# A helical minibinder against the small subunit of 3-isopropylmalate dehydratase

A tryptophan marks this site on the small subunit of 3-isopropylmalate dehydratase, amid hydrophobic side chains bordered by arginines and glutamates. A 78-residue minibinder meets it mainly through its first and third helices. All structures and effects on binding described here are computed, not measured.

Target: MPKVHVFGRDHINTDEIIPARHLTTDVEAELAKFAMEDYDKDFVRRVESGDIVVAGADFGCGSSREHAVWALRGAGVGAVIAPNFARIFYRNAINNGFLALECERVTQAFQDGDEADLDLQGGTITNKRTGEALTFVPVPQFALDVQKAGGWLEYMREQEQRNALQEAGA

Starting binder: SPFEEFQKLLKEFFDLVLDVEEGKGGEEKIKKAKEILDEIEEEFKDHLSNPDMRKLLNAAQRLHRRVVKKYRKKKKKQ

Structure prediction before any mutation:
Amino acid sequence: MPKVHVFGRDHINTDEIIPARHLTTDVEAELAKFAMEDYDKDFVRRVESGDIVVAGADFGCGSSREHAVWALRGAGVGAVIAPNFARIFYRNAINNGFLALECERVTQAFQDGDEADLDLQGGTITNKRTGEALTFVPVPQFALDVQKAGGWLEYMREQEQRNALQEAGA
Amino acid sequence: SPFEEFQKLLKEFFDLVLDVEEGKGGEEKIKKAKEILDEIEEEFKDHLSNPDMRKLLNAAQRLHRRVVKKYRKKKKKQ
């Protein structure tokens, strides 16, 4: 069951998500070691694969660096849920197959360490401690397909492979 | 590098498709997406004869046709 990490401040920026001093590499596994370092330097020691980050409004503001998404994905974060996101961070998330889900009141509904049930198809996140369910903005199937592939480029490569198999099977 | 520029343009194409699929744009974004694909075909035909790049461009062209068909079908129902 994924656990929730609550970063309740609005306007958490890309320098807080991945500090500029670590941008000497594009290697996701190296960036992951420093995810959220300038907001909560102990985060990478607590996070487990599939865990959820719950954050305040305008998450991912500041520079347009794609490294912020890579760092969070590499650390094992399964989704970030916030009232809204900086436009470029949201676009980078989708393009990299990383879930950025828009949900009102999410920082008020969860405490750090709560277990959550994330239902992507039903469009809900449920707090297992309280039983409260919140509805997030539905994710279009196309975006879910891109996430499943691991990003836009992986999605495109899979489309060509699928077509080749269908033609051979026919 | 040529491959980095190819990917940058292809990502711009994909961003337009994503907007159309999310209901955040229509005919103008569909046309711009096609223009980017045409630009890629012309700009990179002599730089890279890489089969991987050709396959990606072909996949993008197929995706564009699918998105156009879906958009026009949805518009007729309105």
């Amino acid at each position: 069951m994924p656990k929730v990490h609550v970063f309740g401040r609005d306007h958490i920026n890309t320098d807080e998500i991945i500090p500029a001093r670590h941008l000497t590499t594009d290697v996701e596994a190296e960036l992951a070691k420093f995810a959220m370092e300038d907001y909560d330097k102990d985060f990478v020691r607590r996070v487990e694969s599939g865990d959820i980050v719950v954050a305040g409004a305008d998450f991912g503001c500041g520079s347009s660096r794609e490294h912020a998404v890579w760092a969070l994905r590499g650390a094992g974060v399964g989704a970030v849920i916030a009232p809204n996101f900086a436009r470029i961070f949201y676009r980078n998330a989708i393009n990299n197959g990383f879930l950025a889900l828009e949900c009102e009141r999410v920082t008020q509904a969860f405490q750090d360490g709560d277990e959550a049930d994330l239902d992507l198809q039903g469009g809900t996140i449920t707090n297992k401690r309280t039983g409260e369910a919140l509805t997030f903005v539905p994710v279009p199937q196309f975006a879910l397909d891109v996430q499943k592939a691991g990003g836009w480029l992986e999605y495109m490569r899979e489309q060509e492979q699928r077509n080749a198999l269908q033609e051979a099977g026919a | 590098s040529p491959f980095e520029e190819f990917q940058k343009l292809l990502k711009e194409f994909f961003d337009l498709v994503l907007d159309v699929e999310e209901g955040k744009g229509g005919e103008e974004k569909i046309k711009k997406a096609k223009e980017i694909l045409d630009e890629i075909e012309e700009e990179f035909k002599d730089h890279l004869s890489n089969p991987d790049m050709r396959k990606l461009l072909n996949a993008a062209q197929r995706l564009h046709r699918r998105v156009v068909k879906k958009y026009r079908k949805k518009k007729k129902k309105q």

Each mutant is made from, and compared with, the incumbent, the best design so far. Edits always refer to binder residues.

## The two contact helices

The first mutant is Lys11→Tyr + Val17→Lys, in helix 1. Lys11 forms a salt bridge with target Glu66 and lies against target Asn95 and Trp152, while Val17 touches target Phe142. In silico, affinity falls far below the incumbent's, and no reliable complex emerges. Losing the ion pair and placing a charge beside an aromatic ring could each be responsible.

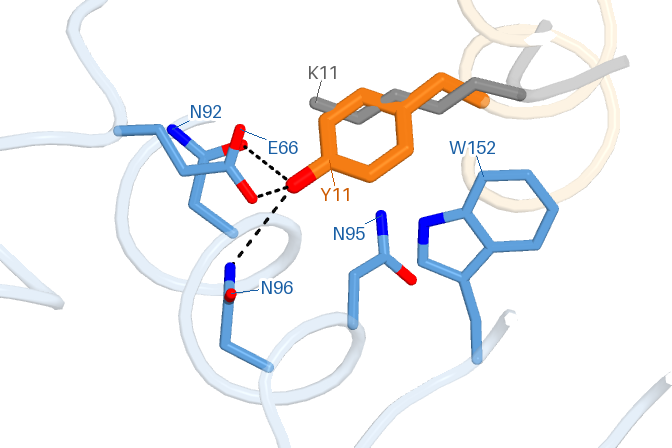
Lys11→Tyr near target Glu66, Asn95 and Trp152, with the old side chain gray, the new one orange and target residues blue. Dashes in these pictures mark polar contacts in a single prediction; the discussion ignores those that don't recur across predictions.

Arg66→Phe replaces a helix 3 residue that hydrogen-bonds to target Tyr155. Predicted binding is severely impaired, and the binder's placement becomes uncertain. Phenylalanine cannot donate that bond, which suggests that the position needs a polar tip.

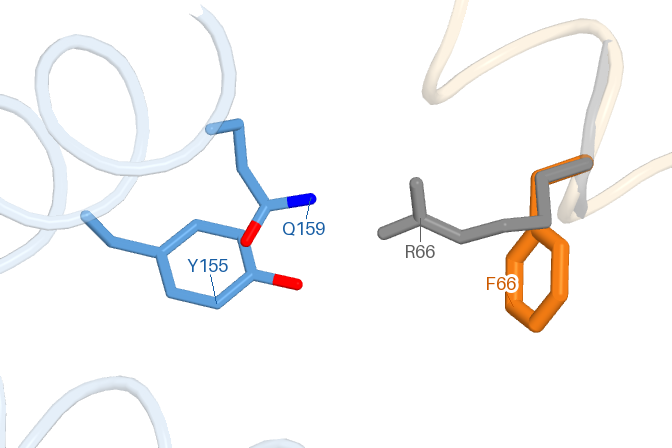
Arg66→Phe overlaid on the earlier pose, with target Tyr155 and Gln159.

One turn away, Arg62→His alters a side chain that both rests on and hydrogen-bonds to target Asn163. With this edit the target is expected to be held more tightly, and the mutant becomes the incumbent. His62 keeps the packing without the hydrogen bond, and binder Leu18 gains contact with target Arg91. A compact ring may sit against the asparagine more easily than a long, flexible cation does.

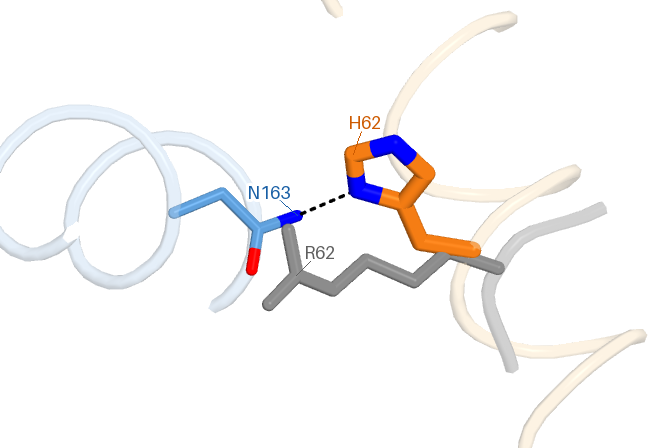
Arg62→His beside target Asn163.

## Around the target's Arg87 and Arg91

In Leu18→Phe + Lys24→Glu, the original leucine nestles against target Arg91, Ile94 and Phe142, and the lysine, in a loop, lies against the like-charged target Arg87. The mutant is predicted to be a much weaker binder, and it finds no dependable pose. A rigid ring may be too bulky for the leucine's niche, though two residues change at once.

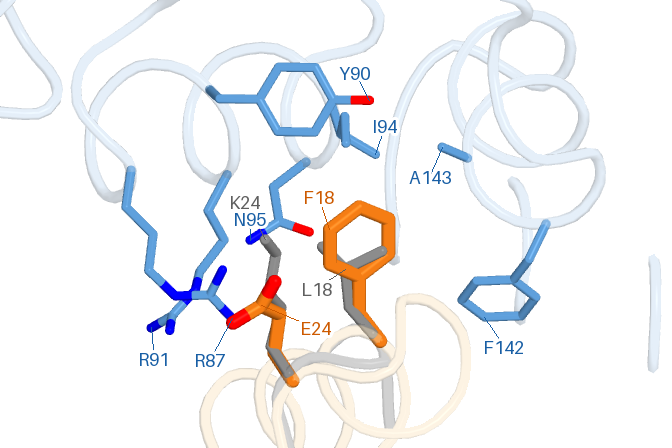
Leu18→Phe + Lys24→Glu overlaid on the earlier pose, with target Arg87, Arg91, Ile94 and Phe142.

Lys24→Glu alone isolates the charge reversal beside target Arg87. The calculation suggests poorer binding. Yet Glu24 forms a salt bridge with Arg87, and binder Lys29 no longer sits near that positive charge, so the contacts do not explain the decline. The loss is smaller than that of the double mutant, implicating Phe18 in the additional damage.

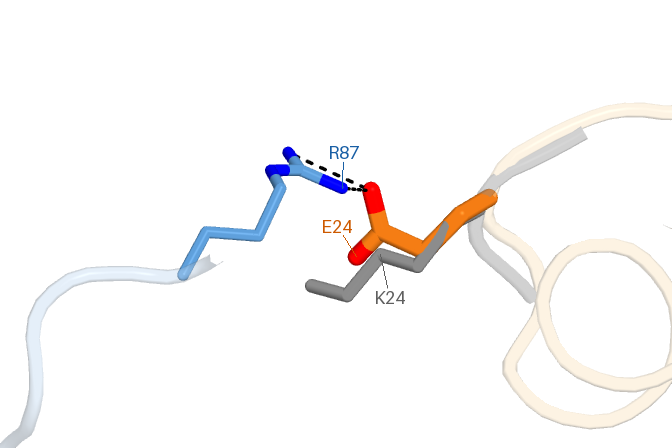
Lys24→Glu beside target Arg87.

Asp15→Asn + Asp52→Glu spans both contact helices. Asp15 packs and pairs with target Arg91 and hydrogen-bonds to target Asn95. Asp52, paired with target Arg157 in the starting design, has no stable partner in the incumbent. The prediction flags a gain in affinity, and both edits join His62 in the new incumbent.

Asn15 gives up the salt bridge but keeps the packing and hydrogen bond, while Glu52 pairs with Arg157. Binder Lys11 recovers its bridge to target Glu66, which had lapsed, and binder Leu56 loses contact with Arg157. Glutamate's extra reach plausibly helps, but neither edit can be credited separately.

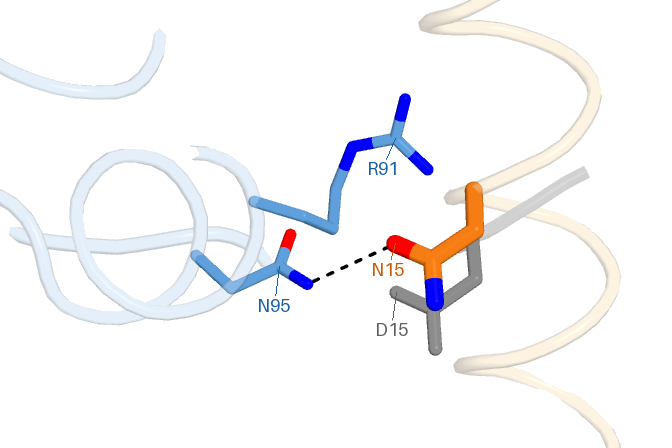
Asp15→Asn with target Arg91 and Asn95.

## The rim and the outer surface

Asn58→Arg lengthens a helix 3 residue that has no steady hold on the target. Computed affinity is on par with the incumbent's, and the edit is not kept. Arg58 finds no lasting partner either, although binder Leu56 again touches target Arg157.

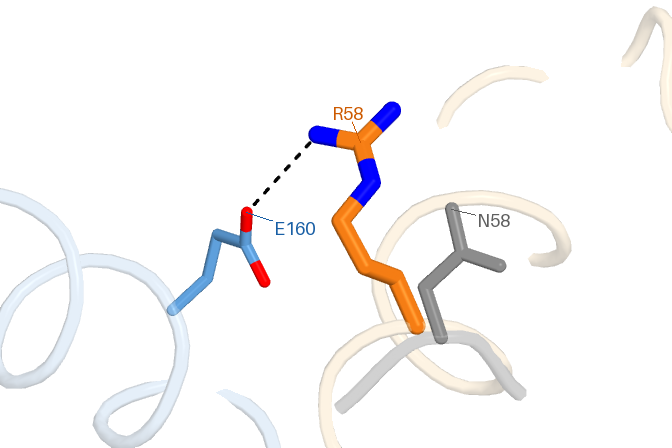
Asn58→Arg near target Glu160.

Lys75→Ile removes a charge near the end of helix 3, away from the target. Modelled binding is preserved, leaving the incumbent in place. Ile75 likewise makes no contact, and binder Leu63 slips off target Met156 at no evident cost.

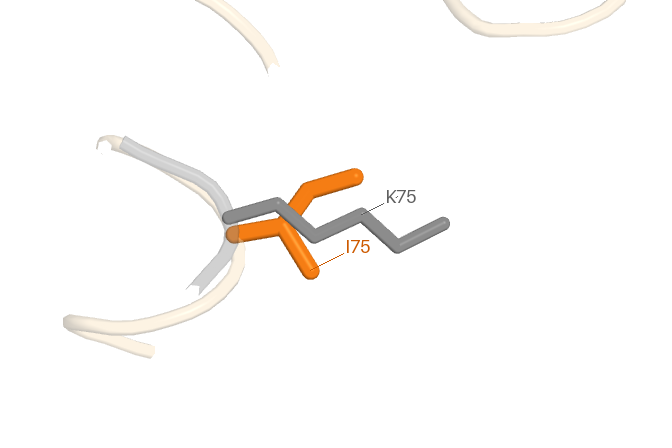
Lys75→Ile, with no target residue close enough to draw.

Lys24→Glu + Asn58→Arg combines two earlier edits, at positions that both lack steady target contacts in this incumbent. The target should be held about equally tightly, so neither is adopted. Glu24 only grazes target Arg87 and Arg58 remains free, while small shifts along helix 3 include a salt bridge from binder Lys55 to target Glu160. The earlier penalty for Glu24 thus seems to depend on its surroundings.

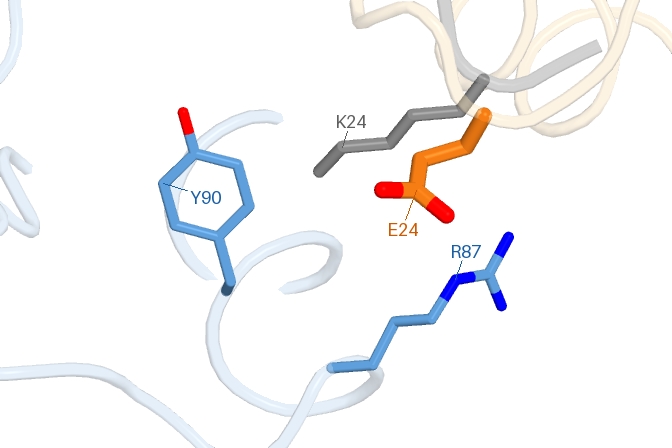
Lys24→Glu with target Arg87 and Tyr90.

Glu39→Gln + Ser49→Thr changes helix 2 and the following loop, where neither residue engages the target. The mutant is predicted to bind no differently from the incumbent and is set aside. Both replacements are conservative, and both stay clear of the interface.

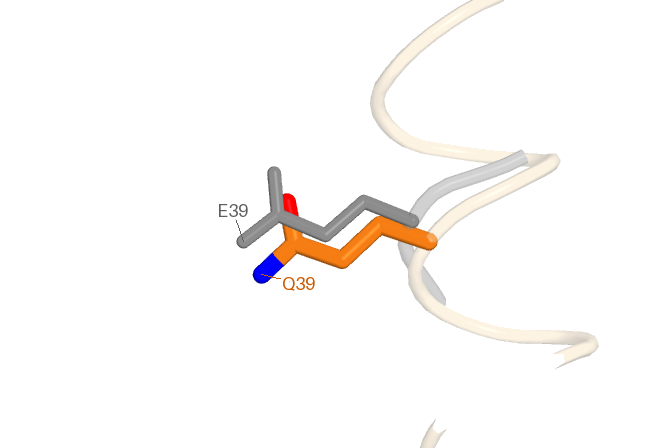
Glu39→Gln, with no target residue in drawing range.

Lys34→Arg exchanges one cation for another at a helix 2 position without a target partner. Modelling suggests unchanged binding, and the incumbent stands. Arg34 also has no partner, so its larger charged group presumably makes little difference.

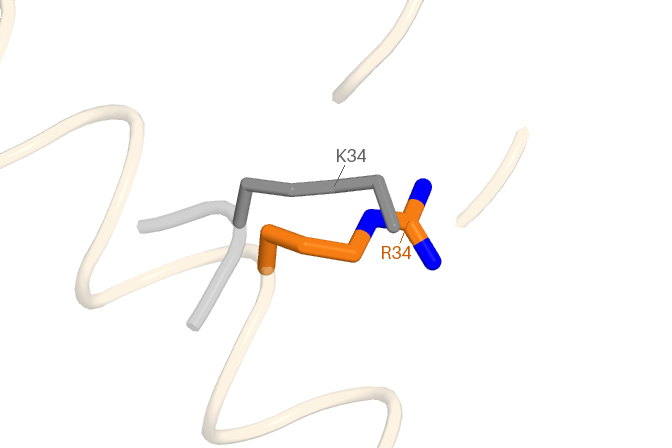
Lys34→Arg, with no target residue nearby.

## Along the helix bearing the target's Trp152

Gln7→Lys alters a helix 1 residue that only brushes target Trp152 and Leu153. The edit is flagged as probably neutral for affinity and is not retained. Lys7 makes the same glancing contact, apparently too slight for the added charge to matter.

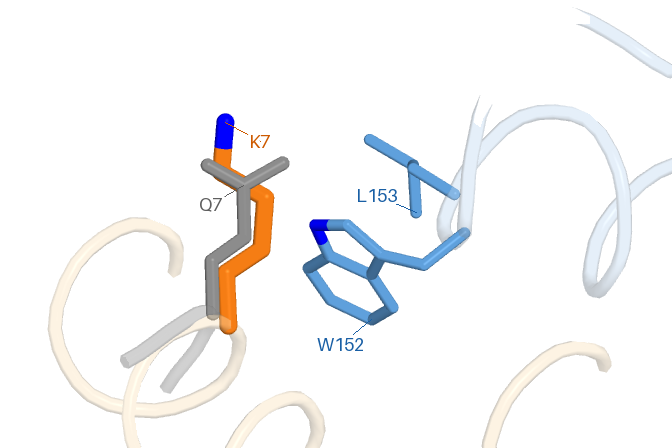
Gln7→Lys beside target Trp152 and Leu153.

Lys11→Glu + Ala59→Arg reverses the charge paired with target Glu66 and enlarges a helix 3 alanine that rests on target Glu160. In silico, affinity drops steeply. Glu11 still touches target Trp152 but now faces the like charge of Glu66. Arg59 presses on target Met156, Gln159 and Glu160, while binder His62 leaves target Asn163 and binder Arg66 loses its hydrogen bond, by now made to target Gln159. Repulsion at one helix and crowding at the other are both plausible causes.

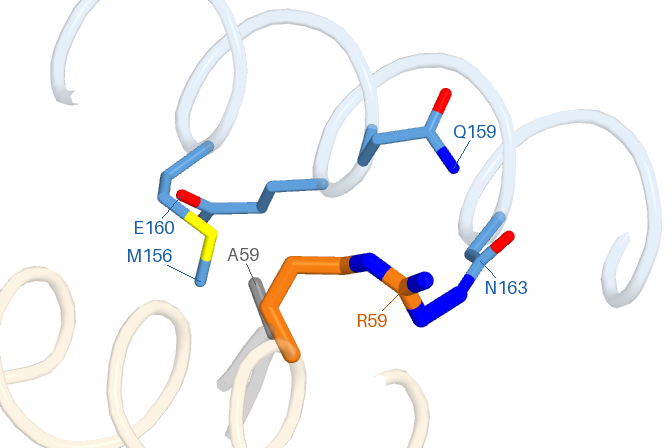
Ala59→Arg among target Met156, Gln159, Glu160 and Asn163.

Ala60→Gly removes a helix 3 methyl group that makes only marginal contact with target Met156. Binding is predicted to be maintained, and the incumbent is unchanged. Gly60 remains just in touch, and binder Leu10 gains a contact with Met156 as binder Leu63 loses one. The methyl appears to contribute little.

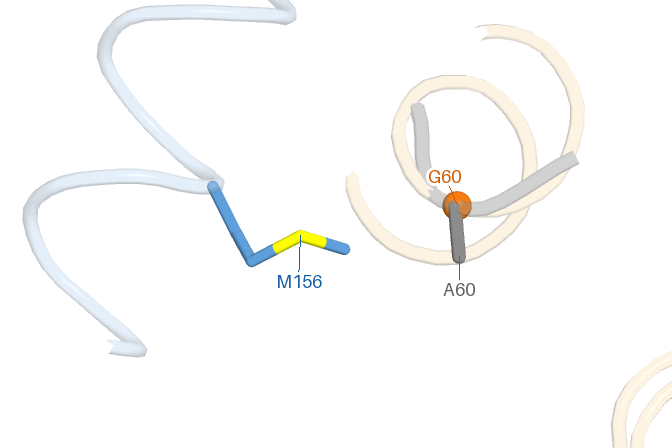
Ala60→Gly beside target Met156.

## Flanking charge and buried packing

Lys29→Gln neutralizes a helix 2 charge lying close to target Arg87. The target is expected to be held just as tightly, and the edit is not carried forward. Gln29 has no steady contact, so the like-charge pairing disappears. That repulsion is probably weak, since water can screen exposed, mobile side chains.

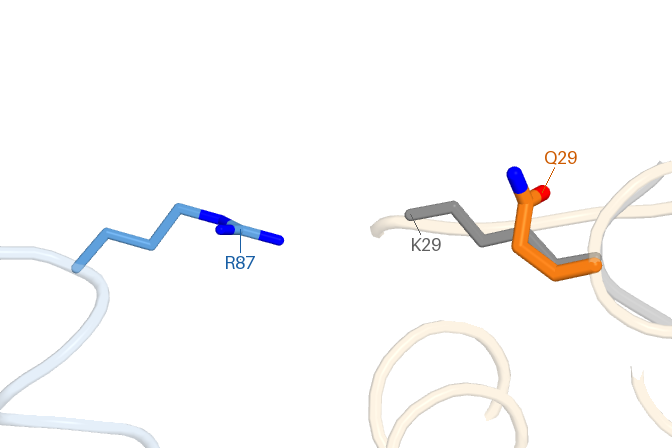
Lys29→Gln near target Arg87.

Leu56→Gln puts an amide in place of a helix 3 leucine packed against target Leu153 and Met156. The mutant is modelled as a far weaker binder. Gln56 abandons both contacts and makes a backbone hydrogen bond with target Glu160, while binder Leu63 also parts from Met156. Neutral mutants lose that Leu63 contact too, so the likelier cause is the loss of the leucine's own hydrophobic packing.

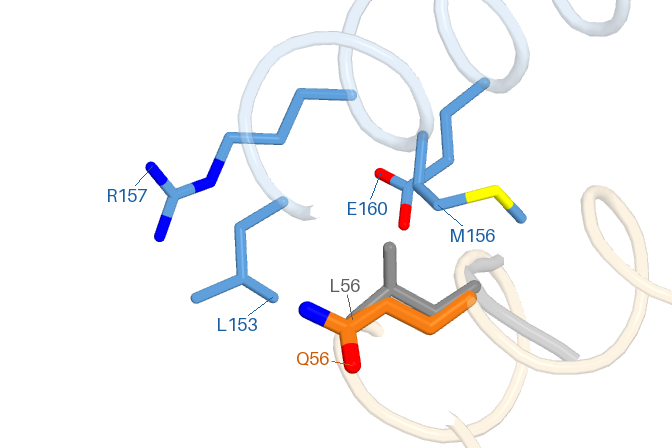
Leu56→Gln with target Leu153, Met156, Arg157 and Glu160.

## The interface as a whole

The best design carries Asp15→Asn + Asp52→Glu + Arg62→His. Its predicted binding is far better than that of the starting binder, and its interface is modelled with confidence.

Final binder: SPFEEFQKLLKEFFNLVLDVEEGKGGEEKIKKAKEILDEIEEEFKDHLSNPEMRKLLNAAQHLHRRVVKKYRKKKKKQ

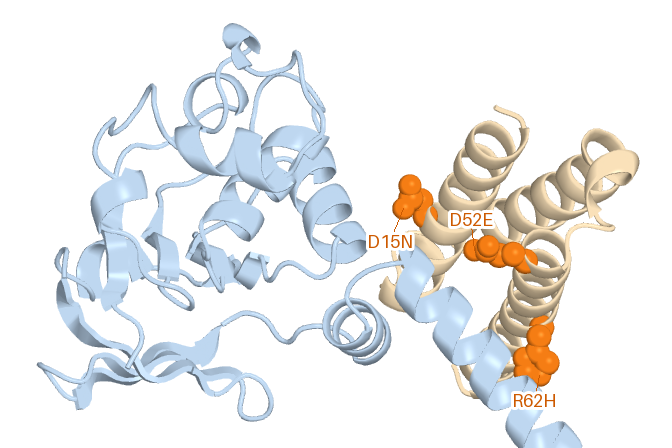
The final complex, with the target pale blue, the binder pale orange and the side chains that differ from the start as orange spheres.

The predictions favor a hydrophobic center. Binder Phe14 lies against target Phe142, Val146, Trp152, Tyr155 and Met156, supported by binder Leu10, Val17 and Leu63, though none of these is tested alone. Position 56 needs a nonpolar side chain against target Leu153 and Met156, and position 18 appears to prefer leucine to an aromatic ring.

Around this center, the models favor a hydrogen-bond donor such as arginine at binder position 66, histidine at 62, and asparagine at 15 together with glutamate at 52. Binder Asp19, never varied, pairs with target Arg87 and Arg91. Lysine at 11, facing target Glu66, and a small residue at 59 look prudent to keep, although the evidence comes from paired edits.

The clearest things to avoid are a polar residue at 56 and phenylalanine at 66, and, less certainly, an acid at 11, a charge at 17 or extra bulk at 18 and 59. Neither adjusting the charges at 24 and 29 to suit target Arg87 nor editing the binder's outer surface brings a predicted gain.